An arginine, long and positively charged, reached out from a helix at one side of the binding site on KorC, a bacterial protein. The rest of the site ran through a short glycine-phenylalanine-threonine loop and onto neighbouring helices. The binder was a 124-residue nanobody, varied in rounds, with each variant compared against the best design so far, the baseline. Nothing was tested at the bench: every structure and every effect on binding here was computed.

The KorC target: MSEANIRLECLRPANDGWEQPTGEEVREALKAAGFTGGQAAKALGLGAKGDRTVRRWIGGDSAIPYAAWALLCDFGNLGQIWKKD

The starting nanobody: QVQLVETGGGLVQPGGSLRLSCTASGFTFKDYIMNWVRQAPGKGLEWLSGIIWSNGHTSYADSVKGRFTISRDNAKNTLYLQMNSLQPDDTAVYFCARSDFVYDPGDLYDMDYWGQGTQVTVSS

Residues are numbered sequentially along each chain, not by an antibody scheme. All replacements were in the nanobody, within its binding loops CDR1, CDR2 and CDR3.

## Round 1: positions 52 and 57

With I52->V and H57->E in CDR2, the variant was predicted to bind about as well as the baseline. I52 had rested against target T36, while H57 had no stable partner. Valine kept the branched, greasy character with one carbon fewer, but the variant could not be placed reliably on KorC, so its contacts were unknown. Neither replacement was kept.

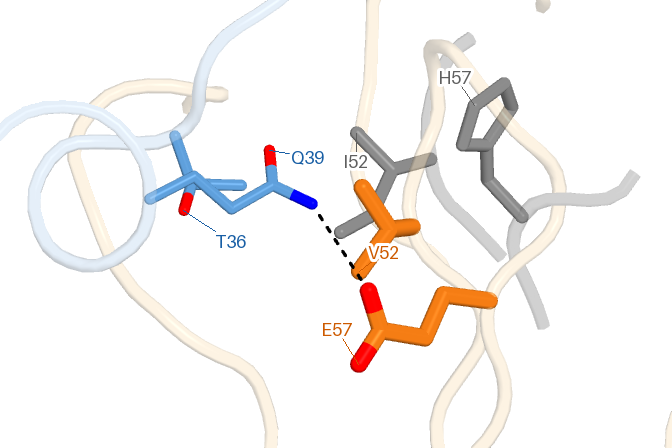
I52->V and H57->E near target T36 and Q39, with old side chains in gray, new ones in orange and target residues in blue. Dashes in these pictures mark polar contacts in a single prediction; the text counts only contacts that most of the models share.

## Round 2: positions 101 and 107

F101->P and D107->T, both in CDR3, brought a decrease in predicted binding. The F101 ring had lain against R27, L30 and K31 on a target helix, whereas D107 made no lasting contact. Loss of the ring was a plausible cause, though paired changes and an uncertain pose left that open. The baseline stayed.

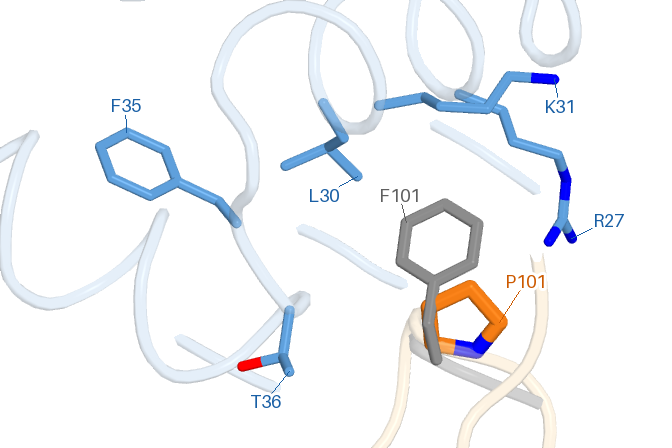
F101->P with target R27, L30, K31, F35 and T36.

## Round 3: position 101

F101->P alone weakened modelled binding and was set aside. The proline was therefore enough to do harm in this design. No dependable pose emerged, but its small ring may have covered less of the target helix than phenylalanine, and it would also have restricted the loop's backbone.

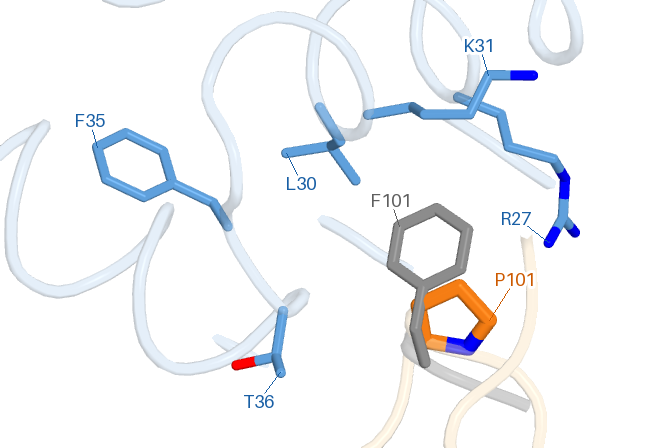
F101->P beside target R27, L30 and K31.

## Round 4: position 101

For F101->S, predicted binding was lower, and the baseline held. The variant's placement was uncertain, but a small, polar serine seemed a poor substitute for a ring lying on target L30 and the carbon stems of R27 and K31.

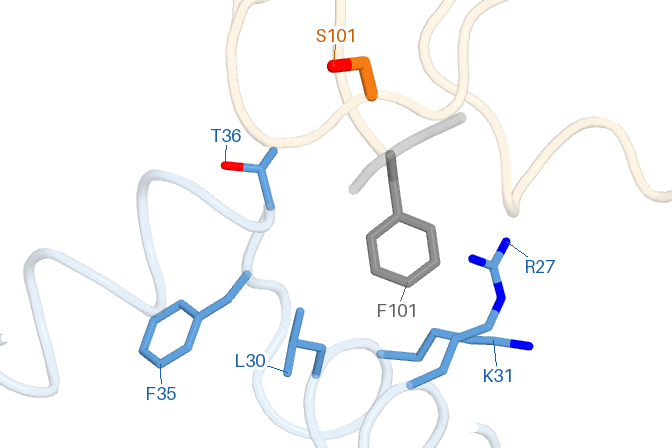
F101->S laid onto the earlier design's pose, with target R27, L30 and K31.

## Round 5: position 33

I33->N, in CDR1, appeared to compromise binding in the prediction. I33 had no consistent contact with KorC and the variant had no trustworthy pose, so the contacts did not explain the loss. The starting design remained the baseline.

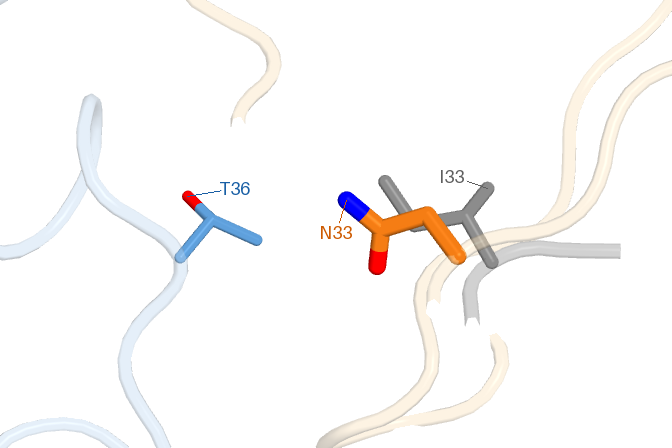
I33->N with target T36.

## Round 6: positions 57 and 99

The variant carrying H57->E in CDR2 and S99->T in CDR3 was predicted to bind better than the baseline. Neither old residue had held a steady contact. E57 now just grazed target Q39, and T99 still had no partner.

More happened nearby. Binder S54 settled against target G34 and took over from W53 in hydrogen bonding to its backbone, while binder F101 gained a backbone hydrogen bond to target G37. This suggested an indirect benefit from the way the loops sat, though neither replacement could be credited alone. Both were carried forward.

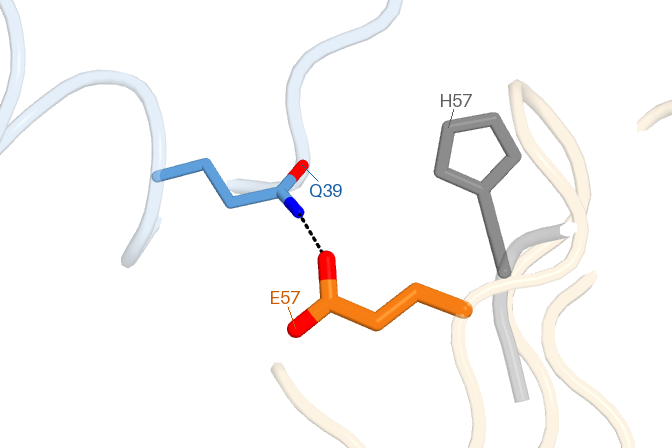
H57->E with target Q39.

## Round 7: positions 100 and 103

D100->E and Y103->W, in CDR3, produced a large decrease in computed binding. D100 had formed a salt bridge with target R27, the arginine at the side of the site, and Y103 had leaned on target R55. Both replacements preserved the general chemistry but added size, so fit may have been the problem. Without a reliable pose or separate variants, the blame could not be divided, and both were dropped.

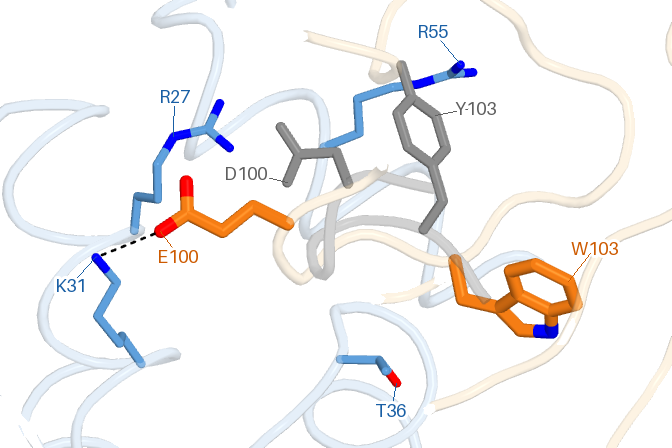
D100->E and Y103->W with target R27, K31, T36 and R55.

## Round 8: positions 53 and 102

W53->F in CDR2 and V102->Y in CDR3 together weakened predicted binding. F53 kept the tryptophan's contact with target G34 and also reached F35 and T36. Y102 retained valine's packing against target R27 and I58 and its backbone bond to G37, and added R55.

However, binder F101 lost its own backbone bond to target G37, hinting that the loop had shifted. Touching more of the target did not make a better design, and the baseline stood.

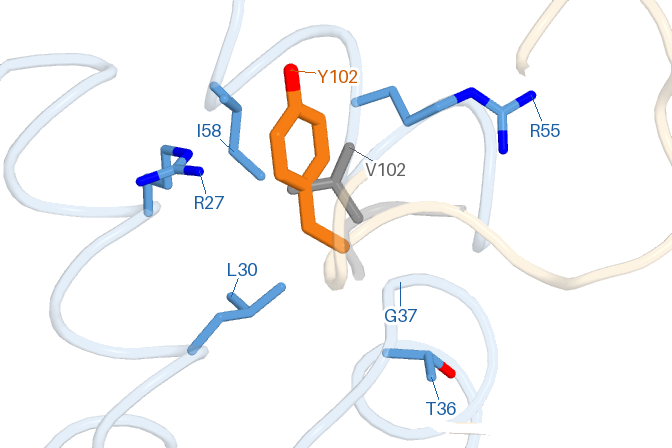
V102->Y among target R27, G37, R55 and I58.

## Round 9: positions 31 and 102

For D31->E in CDR1 with V102->N in CDR3, expected binding was lower. D31 had packed against target K31 and formed a salt bridge with it, and V102 had sat against target R27 and I58. A longer acid might have strained the charge pair, or a polar amide might have suited the greasy I58 poorly. The pose was too uncertain to tell, and neither was retained.

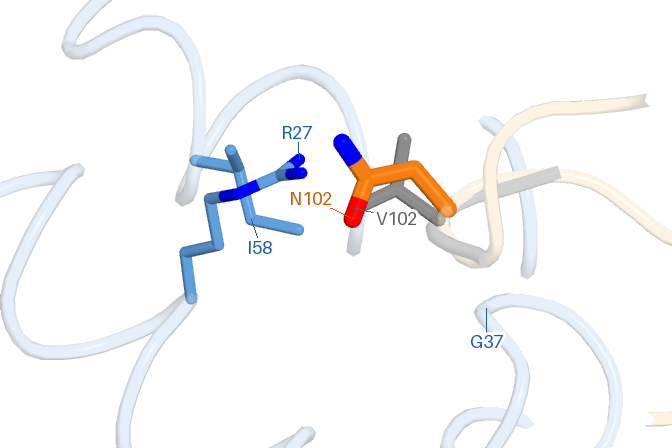
V102->N with target R27, G37 and I58.

## Round 10: position 33

I33->N, now made alongside E57 and T99, appeared to boost modelled binding and joined the baseline. Like the isoleucine before it, N33 only brushed target T36. Elsewhere, binder D110 gained a salt bridge with target R55, and binder F101 gave up its backbone bond to target G37.

The same replacement had lost in round 5, so its effect depended on the surrounding sequence. It may have helped to position CDR3 once the other changes were present.

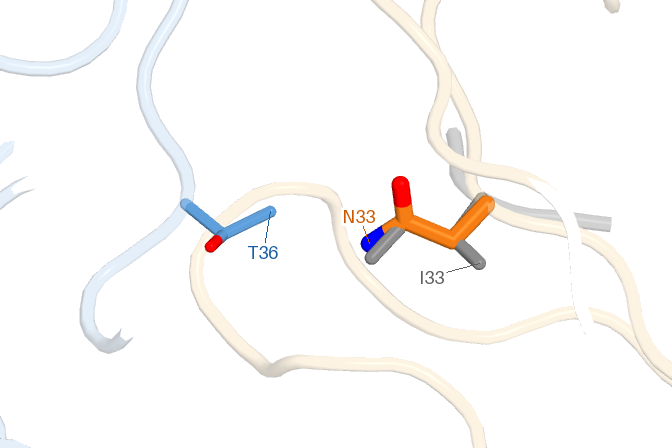
I33->N beside target T36.

## Round 11: position 101

According to the prediction, the F101->N variant bound far worse than the baseline, and it was discarded. Phenylalanine had still been covering target R27, L30 and K31. No convincing pose was found for asparagine, but the result echoed serine and suggested that a small polar side chain was unwelcome here.

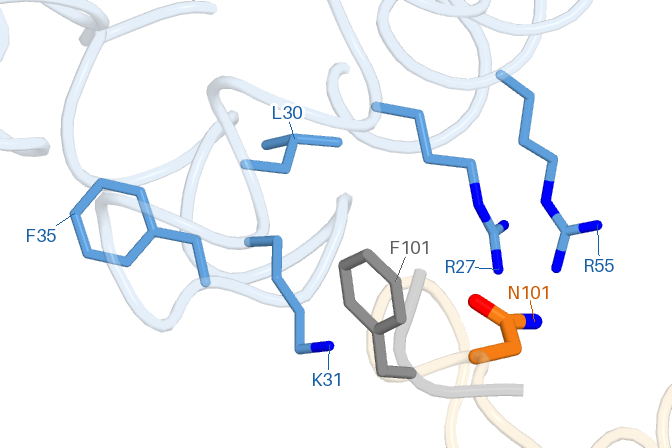
F101->N laid onto the earlier design's pose, with target R27, L30, K31, F35 and R55.

## Round 12: position 101

F101->P gave an increase in predicted binding and entered the baseline. In place of the ring's packing on target R27, L30 and K31, proline made only glancing contact with K31, F35 and T36. Binder D31 and W53 both lost their hold on target K31, including the D31 salt bridge. Meanwhile binder D104 gained a hydrogen bond to the backbone of target G38, despite coming near the similarly charged target D51.

Proline had hurt the starting design in round 3. With N33, E57 and T99 present, its rigidity perhaps supported a loop shape worth more than the lost contacts.

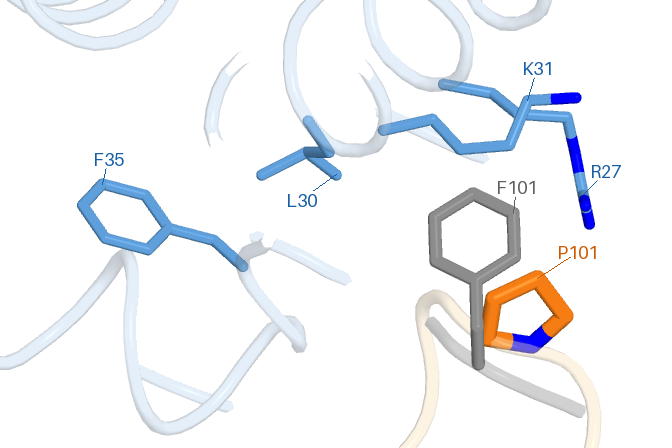
F101->P with target R27, L30, K31 and F35.

## Round 13: position 104

D104->T, in CDR3, greatly weakened computed binding and was rejected. The aspartate had hydrogen bonded to target T36 and the backbone of G38, while threonine scarcely reached those residues or target D51. Removing an acid from beside another acid should ease repulsion, but here the hydrogen bonds apparently mattered much more.

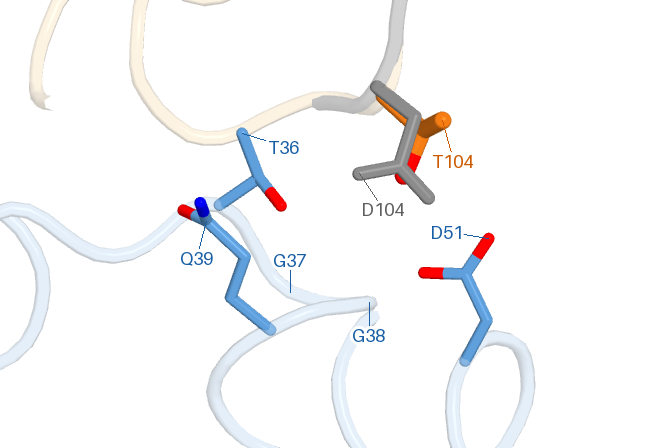
D104->T with target T36, G37, G38, Q39 and D51.

## Round 14: position 54

For S54->E, in CDR2, predicted binding was far lower, so serine stayed. S54 had nestled against target G34 and hydrogen bonded to its backbone. Glycine has no side chain and allows a very close approach, which probably left little room for a long, charged glutamate. The variant could not be positioned with confidence.

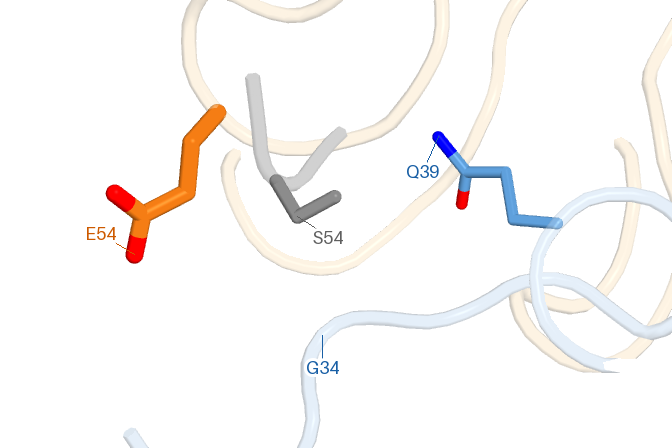
S54->E laid onto the earlier design's pose, with target G34 and Q39.

## Round 15: positions 33 and 52

N33->F in CDR1 and I52->L in CDR2 appeared to compromise modelled binding severely. N33 had lightly touched target T36, and I52 had packed against T36 and Q39. A bulky ring or a differently branched chain could have disturbed this shared patch, but no reliable pose showed how. Both were left behind.

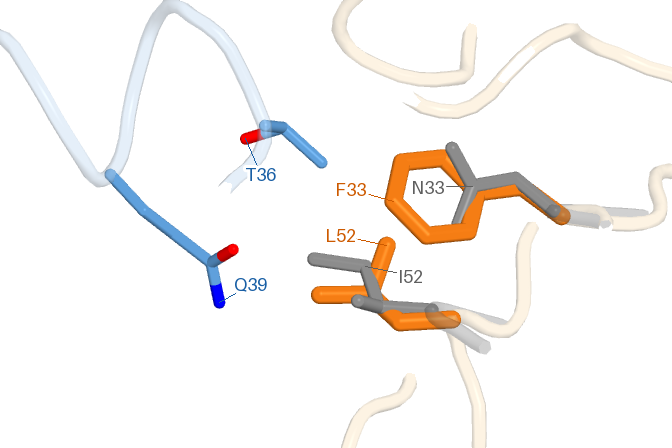
N33->F and I52->L laid onto the earlier design's pose, with target T36 and Q39.

## Round 16: position 100

The D100->W variant was predicted to bind far worse than the baseline and went no further. Its pose was unresolved, but tryptophan could not supply the negative charge that had paired with target R27, and it added considerable bulk. Along with the less clear-cut glutamate result in round 7, this pointed to a preference for a short acid.

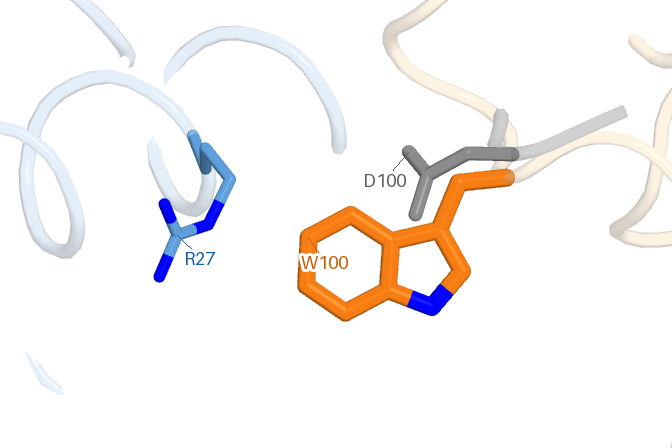
D100->W with target R27.

## Round 17: position 33

N33->Y caused a steep decrease in predicted binding, and asparagine was retained. N33 had only skimmed target T36, and the tyrosine variant had no dependable placement. As with the phenylalanine in round 15, crowding was a reasonable guess: a residue that makes little contact may still have little space around it.

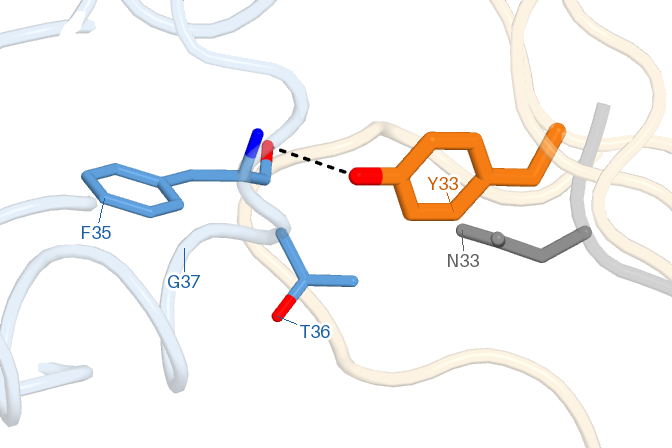
N33->Y with target F35, T36 and G37.

## Round 18: position 103

Y103->D weakened expected binding and was not adopted. Tyrosine had lain against target R55, and aspartate formed a salt bridge with it instead. That arginine already had an acidic partner in the baseline, binder D110, so another may have offered less than an aromatic face against its flat, charged tip.

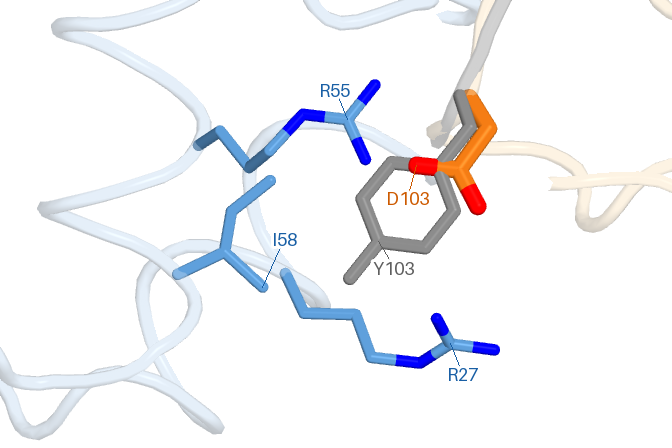
Y103->D with target R27, R55 and I58.

## Round 19: position 102

For V102->I, computed binding was far lower, and valine stayed. Both residues packed against target R27, L30 and I58 and made the same backbone hydrogen bond to G37. The contacts did not account for the drop, although a space too snug for one extra carbon was a possibility.

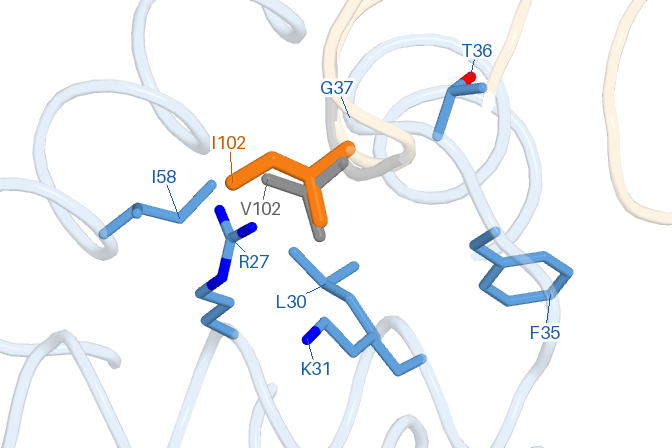
V102->I among target R27, L30, G37 and I58.

## What the predictions favored

The best design overall came from round 12 and carried I33->N, H57->E, S99->T and F101->P. It was predicted to bind far better than the start, with moderate confidence in its modelled interface.

Its sequence: QVQLVETGGGLVQPGGSLRLSCTASGFTFKDYNMNWVRQAPGKGLEWLSGIIWSNGETSYADSVKGRFTISRDNAKNTLYLQMNSLQPDDTAVYFCARTDPVYDPGDLYDMDYWGQGTQVTVSS

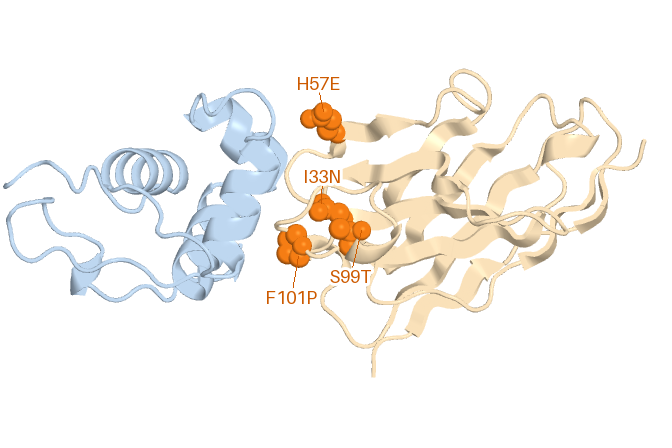
The whole final complex, with KorC in pale blue, the nanobody in pale orange and the side chains that differ from the start as orange spheres.

The predictions favored a binder that engaged both target arginines and hydrogen bonded to the backbone around the short loop. In CDR3, that meant a short acid at 100 for target R27, and a tyrosine at 103 plus an acid at 110 for target R55. Valine at 102 fitted against target R27, L30 and I58 while bonding to G37, and aspartate at 104 bonded to target T36 and G38. In CDR2, a small serine at 54 and the aromatic W53 met target G34, while the hydrophobic I52 lay on target T36 and Q39.

Asparagine at 33 and proline at 101 hardly touched KorC and were favored only after other replacements were in place, so such positions are best judged in their current sequence. The predictions argued against aromatic bulk at 33 or 100, small polar residues at 101, a long acid at 54, anything larger than valine at 102, and giving up the ring at 103 or the hydrogen bonds at 104 for a seemingly better match of charges.